Interviewer: The target is a 4Fe-4S binding protein, possibly just one domain of it: MASAGFDKEFSLKRCEVFVNEEFCKGCGICVHFCPREAIVLSEDFNSKGVNVPVPAHMEKCTGCRLCELYCPDFAIAVQEVT

The starting binder is an antibody Fv: VH: QVQLQQSRAELARPGASVKMSCKASGYDFTSYNMQWVKQRPGQALEWIGYIMPSNGATKNNQKFKDKATLTADKSSSTAYMQLSSLTSDDSAVYYCARSRGGIWYWGQGTTLTVSS VL: DIVLTQSPAILSVTPGDSVSLSCRASQSISSKLHWYQQRSHESPRLLITYATSLKSGIPSRFSGNGSGTDFTLNINSVETEDFGMYFCQQSRSNPKTFGGGTKLEIK

Structure prediction before any mutation:
Amino acid sequence: MASAGFDKEFSLKRCEVFVNEEFCKGCGICVHFCPREAIVLSEDFNSKGVNVPVPAHMEKCTGCRLCELYCPDFAIAVQEVT
Amino acid sequence: QVQLQQSRAELARPGASVKMSCKASGYDFTSYNMQWVKQRPGQALEWIGYIMPSNGATKNNQKFKDKATLTADKSSSTAYMQLSSLTSDDSAVYYCARSRGGIWYWGQGTTLTVSS
Amino acid sequence: DIVLTQSPAILSVTPGDSVSLSCRASQSISSKLHWYQQRSHESPRLLITYATSLKSGIPSRFSGNGSGTDFTLNINSVETEDFGMYFCQQSRSNPKTFGGGTKLEIK
Repeated sequence: MASAGFDKEFSLKRCEVFVNEEFCKGCGICVHFCPREAIVLSEDFNSKGVNVPVPAHMEKCTGCRLCELYCPDFAIAVQEVT
Repeated sequence: QVQLQQSRAELARPGASVKMSCKASGYDFTSYNMQWVKQRPGQALEWIGYIMPSNGATKNNQKFKDKATLTADKSSSTAYMQLSSLTSDDSAVYYCARSRGGIWYWGQGTTLTVSS
Repeated sequence: DIVLTQSPAILSVTPGDSVSLSCRASQSISSKLHWYQQRSHESPRLLITYATSLKSGIPSRFSGNGSGTDFTLNINSVETEDFGMYFCQQSRSNPKTFGGGTKLEIK
């Protein structure tokens, strides 16, 4: 149970998610595969006419980086804070 | 630090037009949408619409499509809202808000008084 | 348009009381409901995004729950700076709409 001892990761580990809207095509793959539902798709279009991911529930993020891994456009990144 | 500085209070006569501004600083102006909201005393806030500053495209509440015109100037990082054919119902506080999804950062508001 | 109905309209309490404010949507808005505070003569202040997520810098005595049509803002142990107006806002559908608000006032 790798997360138990340092599984204070919810309470001690903070992550931020950054979206590069110039690269994002709004495919929603990152939202679909986020196991913690920490990101959602925006209801508003950006200037490229797409719905980009929003880091709505960052308190749920574990820093697994699956969103980063699965993004075909390299438009999303995870950064640990603190 | 993010700051939205809205233009000063306006006094106008019925039938006139006004153009109010929302100057952004502390972030990349073209990377976020700019929302506009109307607040009359004792009434619920009303969404007017938003502008996408990088290309000037807008989404407007149908209720305001003939009342409000949204524009943006990238070189000055300023969003504008023009209200036309003013009536007493247009007397309100108007807010701009930078947005990404449901996460909004609000300006201080501009009060418009339409005196008949 | 999606109508948001807030209740009660006025809530009179003493500092230290715990309260719950209700927002009900006329149709499902999933979790796309946001809570605001507005003190007299101030801009709206975002408290809770997406029904449950506390915005950074907001005291932990605020919490939100709900999904679909029924949403609640909770304030545990009200402090004197908490008095003012509270409204909900939905972002599920355009036009975006706001509730009529609940005034939290000192008893």

Where do they meet?

Designer: Mainly along the target's loop from E43 to S47, with further contacts at E21, V40, V54, A56, H57 and E59. Target residues have no prefix; H: and L: mark the binder's heavy and light chains, each numbered sequentially. All structures and outcomes here are computed, not measured.

Interviewer: Which direction does affinity move with S to A at position H:54?

Designer: Downward, by prediction, so the starting design remains the incumbent. The serine hydrogen-bonds to S47. Alanine lacks that hydroxyl, a plausible cause, though the mutant has no reliable pose to inspect.

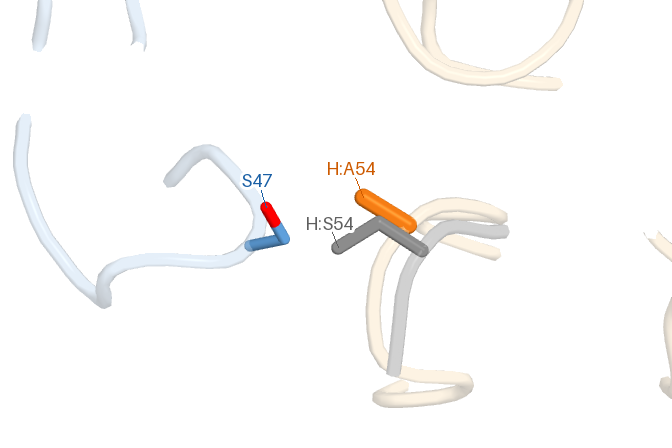
S to A at H:54 beside S47, overlaid on the earlier pose, with the old side chain gray, the new orange and the target blue. The close-ups each come from a single predicted structure, whose polar contacts are dashed; the discussion ignores those that don't recur across predictions.

Interviewer: After S to K at L:53 and R to K at L:92, how well does it bind?

Designer: Probably far less well; it cannot be placed with confidence. L:S53 hydrogen-bonds to H57, E59 and the A56 backbone, while L:R92 only grazes E43. A long lysine may not fit the serine's niche, but the mutations aren't separated.

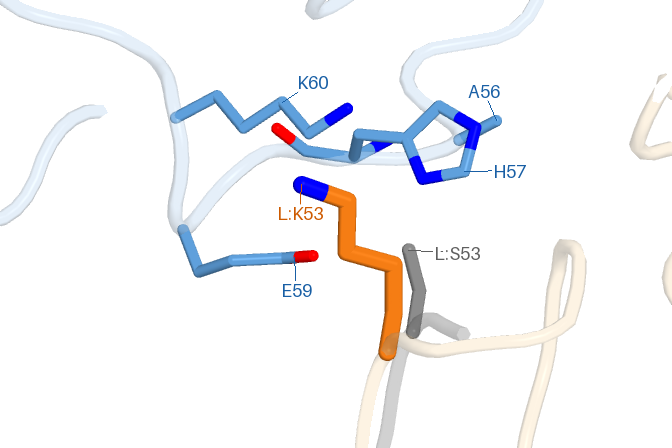
S to K at L:53, overlaid on the earlier pose near A56, H57 and E59.

Interviewer: With S to G at L:91 and N to H at L:94, is binding stronger or weaker?

Designer: Predicted stronger, making this the incumbent. L:H94 hydrogen-bonds to D44, which asparagine hardly reached. Glycine may make room for L:H34, which now packs against E43 and hydrogen-bonds to it. Some heavy-chain contacts with N46 and S47 are lost.

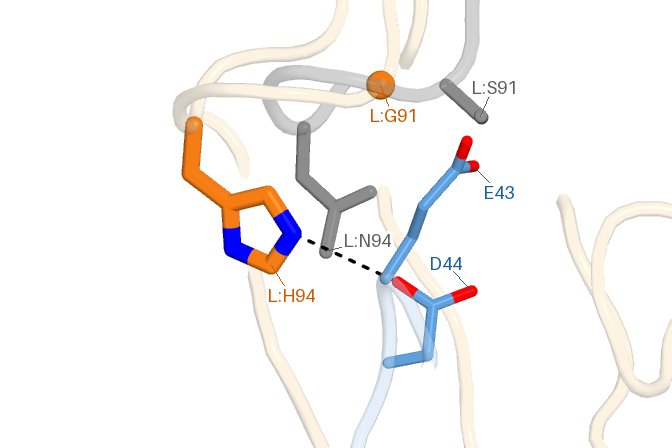
S to G at L:91 and N to H at L:94, with E43 and D44.

Interviewer: How would G to S at H:102 and T to N at L:52 change the interaction?

Designer: They are predicted to weaken it greatly. H:G102 only brushes E43, as L:T52 does H57 and E59. The mutant's placement is uncertain, and those light contacts don't explain the drop.

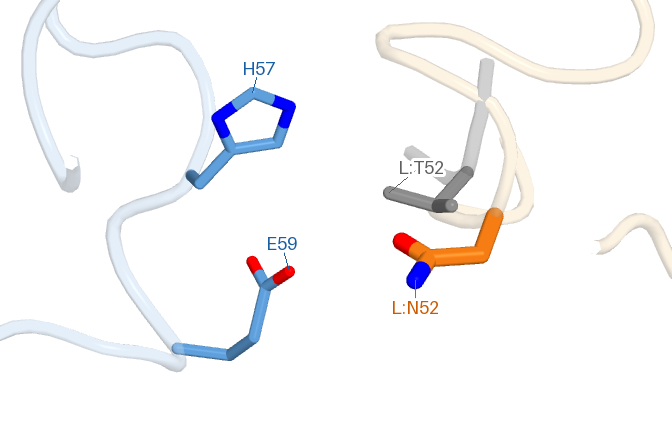
T to N at L:52, overlaid on the earlier pose near H57 and E59.

Interviewer: Say what M to I at H:52 and A to N at H:57 do.

Designer: They tighten the modelled interaction, and both are kept. Methionine rested against F45; isoleucine covers F45, N46 and S47, suggesting its branched shape suits the loop. H:57 makes no lasting contact either way, though it could contribute indirectly.

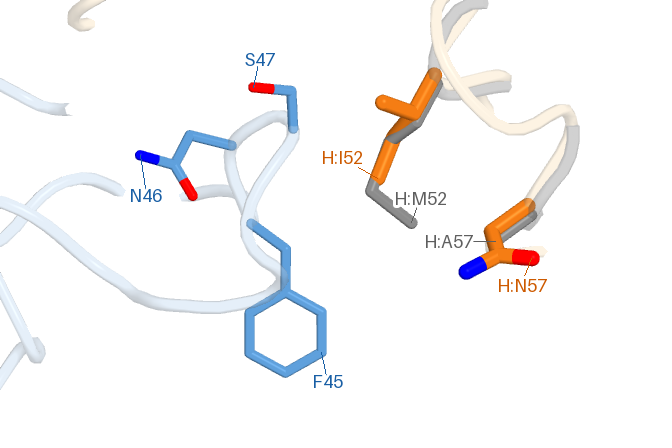
M to I at H:52 and A to N at H:57, with F45, N46 and S47.

Interviewer: Where does affinity go with Y to G at H:50 and R to Y at H:100?

Designer: Steeply downward in the prediction, with no dependable pose. H:Y50 lies against D44 and hydrogen-bonds to the F45 backbone, while H:R100 forms a salt bridge with E21. Glycine has no ring or hydroxyl to offer, and tyrosine no positive charge.

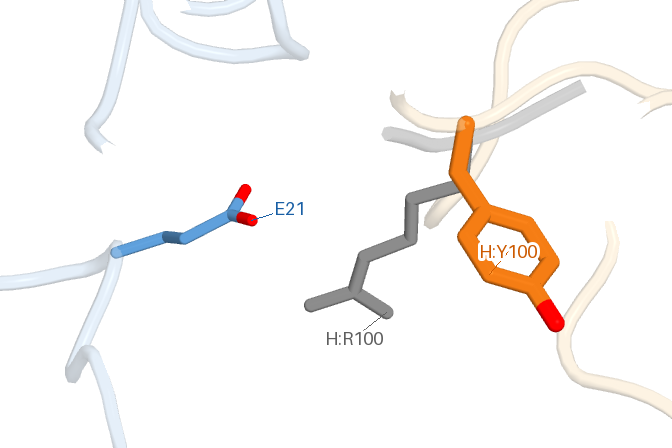
R to Y at H:100, overlaid on the earlier pose near E21.

Interviewer: How well does it bind after N to L at H:33 and I to L at H:52?

Designer: Probably much less well, and its position is unclear. Leucine cannot reproduce the hydrogen bond from H:N33 to the F45 backbone, and different branching at H:52 might disturb packing along the loop.

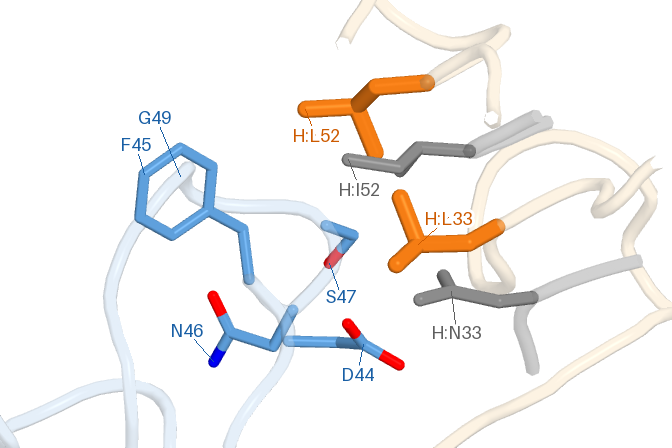
N to L at H:33 and I to L at H:52, with D44 through S47.

Interviewer: Stronger or weaker with R to K at H:100 and G to H at H:102?

Designer: Weaker, as computed. Lysine keeps the charge but loses the E21 salt bridge, so arginine's reach may matter. Histidine merely skims E43 and V54, and H:I52 loses its packing with F45 and N46.

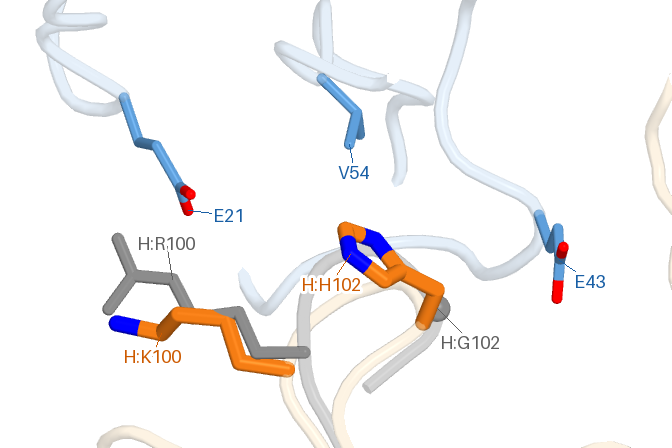
R to K at H:100 and G to H at H:102, with E21, E43 and V54.

Interviewer: How would G back to S at L:91 change things?

Designer: It would sharply weaken predicted binding. Both residues scarcely touch E43, but with serine, L:H34 loses its hydrogen bond and packing there. This isolates the glycine's value, which seems to lie in leaving room for a neighbour.

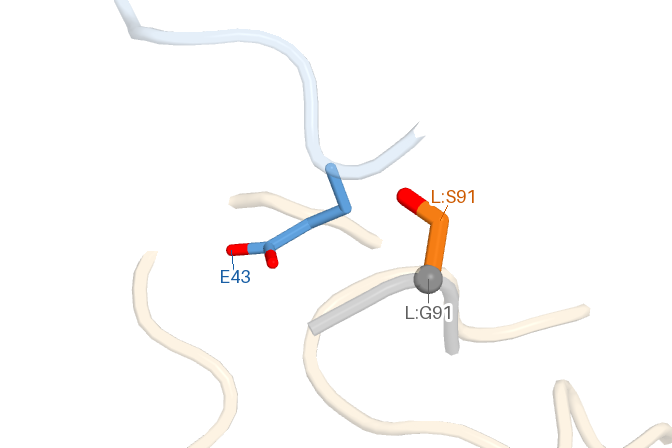
G to S at L:91, beside E43.

Interviewer: Say what S to V at H:54 does.

Designer: Nothing notable; the predicted interaction holds, and the incumbent keeps serine. In this background serine has little contact with S47, so there is perhaps little to lose, and valine packs against that residue.

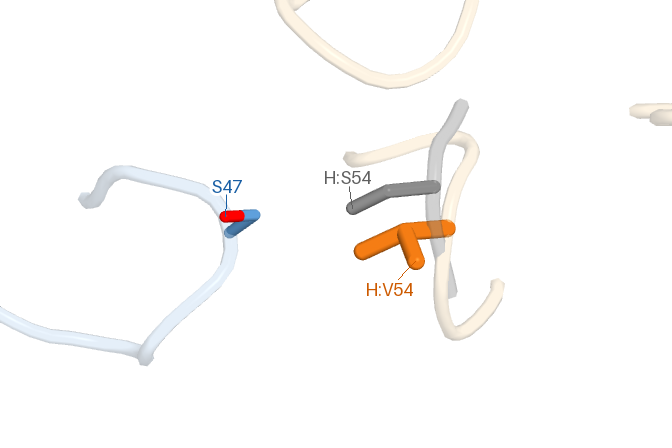
S to V at H:54, beside S47.

Interviewer: Which way does affinity move with S to R at H:54 and Y to R at L:50?

Designer: Far downward, by prediction, leaving no convincing pose. L:Y50 sits against V40, E43, V54 and A56. That mostly nonpolar patch probably suits a ring better than a charge, though arginine at H:54 may also hurt.

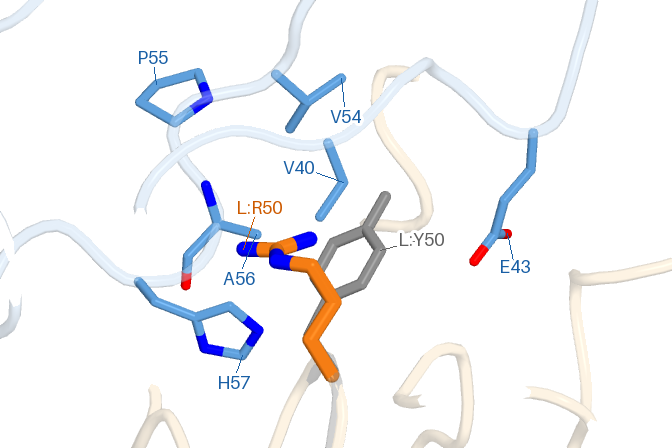
Y to R at L:50, overlaid on the earlier pose near V40, E43, V54 and A56.

Interviewer: After N to I at H:33, how well does it bind?

Designer: Probably less well. Isoleucine packs against D44 and N46 but gives up the hydrogen bond to the F45 backbone, and nearby contacts shift. The packing apparently doesn't compensate.

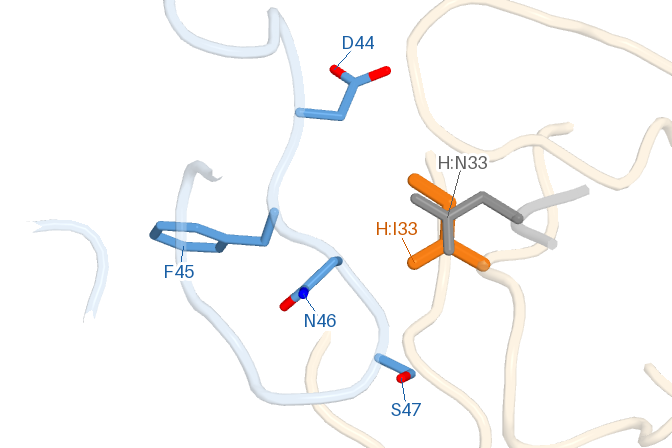
N to I at H:33, with D44, F45 and N46.

Interviewer: Pick the word for Y to R at H:50 with T to I at L:52: stronger or weaker?

Designer: Predicted weaker, by a wide margin, and the pose is unresolved. Both mutants lacking H:Y50 fare badly, hinting that its fit against D44 and F45 matters, but each carries another mutation.

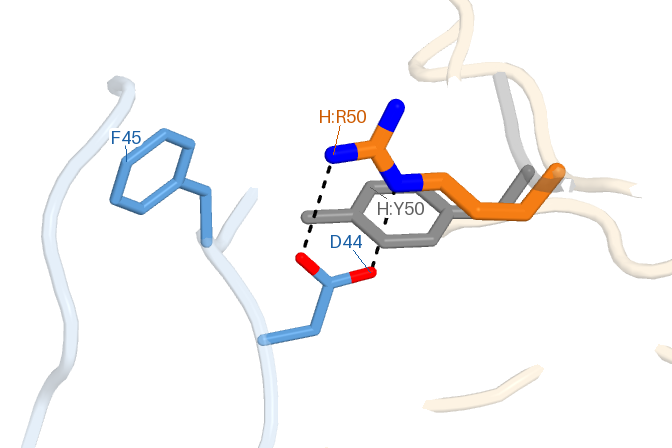
Y to R at H:50, with D44 and F45.

Interviewer: How would I to L at H:52 and S to T at H:99 change the interaction?

Designer: They would be expected to weaken it severely; no trustworthy pose emerges. Leucine again may fit the loop poorly, or threonine's extra methyl may crowd the space near D44.

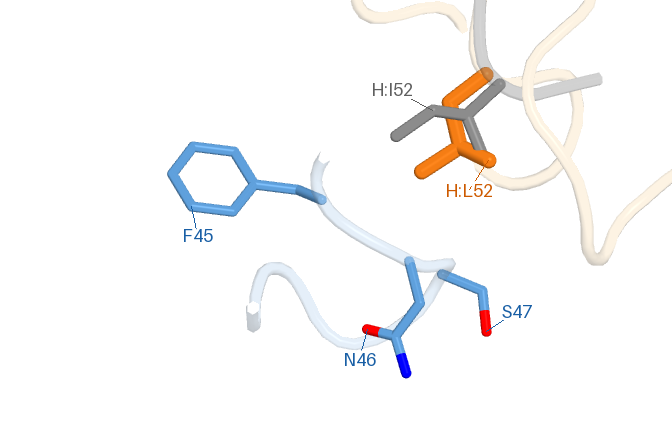
I to L at H:52, with F45, N46 and S47.

Interviewer: Say what G to R at H:101 does.

Designer: It tightens the computed interaction and joins the incumbent. Glycine just brushed V54. Arginine packs against V54 and E21, hydrogen-bonds to the V19 backbone and forms a salt bridge with E21. Its long stem and charged tip both find partners, apparently outweighing some lost packing at H:I52.

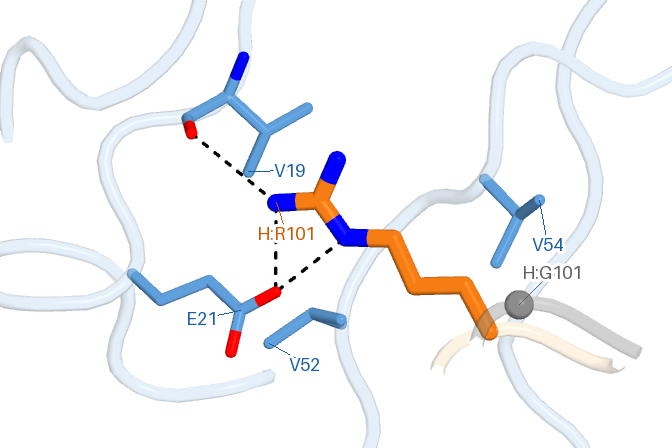
G to R at H:101, with V19, E21 and V54.

Interviewer: Where does affinity go with N to D at H:55 and K to Y at L:32?

Designer: Upward in the prediction, so both carry forward. Tyrosine preserves lysine's E43 packing and hydrogen bond to the L41 backbone, and also reaches nonpolar V40. H:55 loses a faint contact with S47. The tyrosine is the likelier contributor, but it isn't isolated.

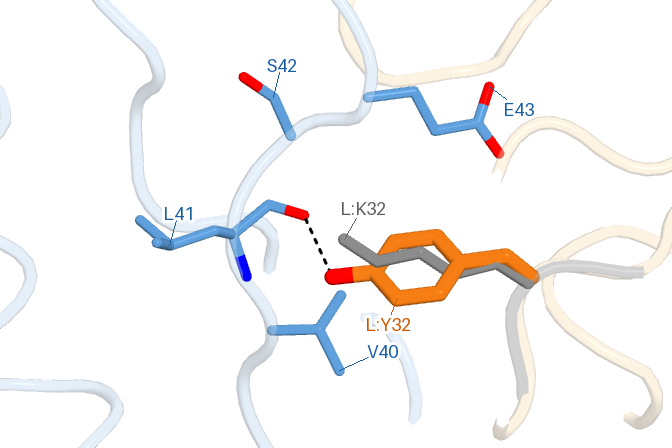
K to Y at L:32, with V40, L41 and E43.

Interviewer: How well does it bind after R to N at H:101 and Y to V at L:32?

Designer: Probably less well. Asparagine retains only the V54 packing, and valine only the E43 packing. These shorter side chains lose the salt bridge and backbone hydrogen bonds, although L:Y50 gains a hydrogen bond to E43.

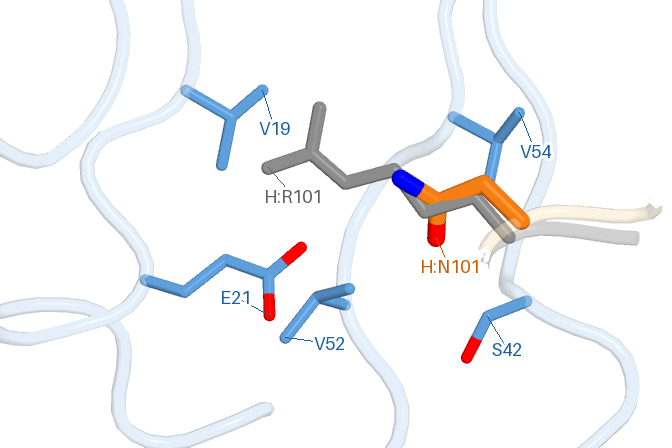
R to N at H:101, with V19, E21 and V54.

Interviewer: Which design is best overall?

Designer: The incumbent carrying H:I52, H:D55, H:N57, H:R101, L:Y32, L:G91 and L:H94. It has a confidently modelled interface and is predicted to bind far better than the start: VH: QVQLQQSRAELARPGASVKMSCKASGYDFTSYNMQWVKQRPGQALEWIGYIIPSDGNTKNNQKFKDKATLTADKSSSTAYMQLSSLTSDDSAVYYCARSRRGIWYWGQGTTLTVSS VL: DIVLTQSPAILSVTPGDSVSLSCRASQSISSYLHWYQQRSHESPRLLITYATSLKSGIPSRFSGNGSGTDFTLNINSVETEDFGMYFCQQGRSHPKTFGGGTKLEIK

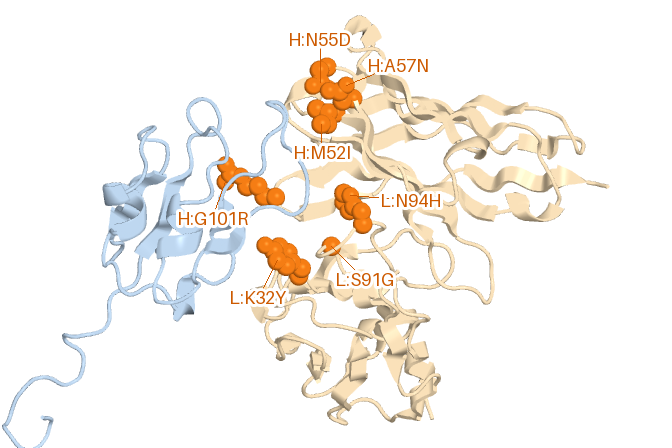
The final complex, with the target pale blue, the binder pale orange and the changed side chains as orange spheres.

Interviewer: So what does this target want from a binder?

Designer: The predictions favor positive or hydrogen-bonding partners for its acids: arginines at H:100 and H:101 for E21, and L:H34, L:K96 and H:Q35 around E43 and D44. Glycine at L:91 appears to support that arrangement. Along the loop, they favor H:N33 and H:Y50 bonding to the F45 backbone, with isoleucine packing at H:52. Tyrosines at L:32 and L:50 cover the nonpolar patch of V40, V54 and A56, and small, polar L:S53 meets the A56 backbone.

They disfavor serine at L:91 and nonpolar residues at H:33. Less certainly, since these mutations come in pairs, they argue against leucine at H:52, shortening either arginine, and long positive side chains at H:50, L:50 or L:53. Even on this acidic site, added charge seems to help only where the side chain also fits.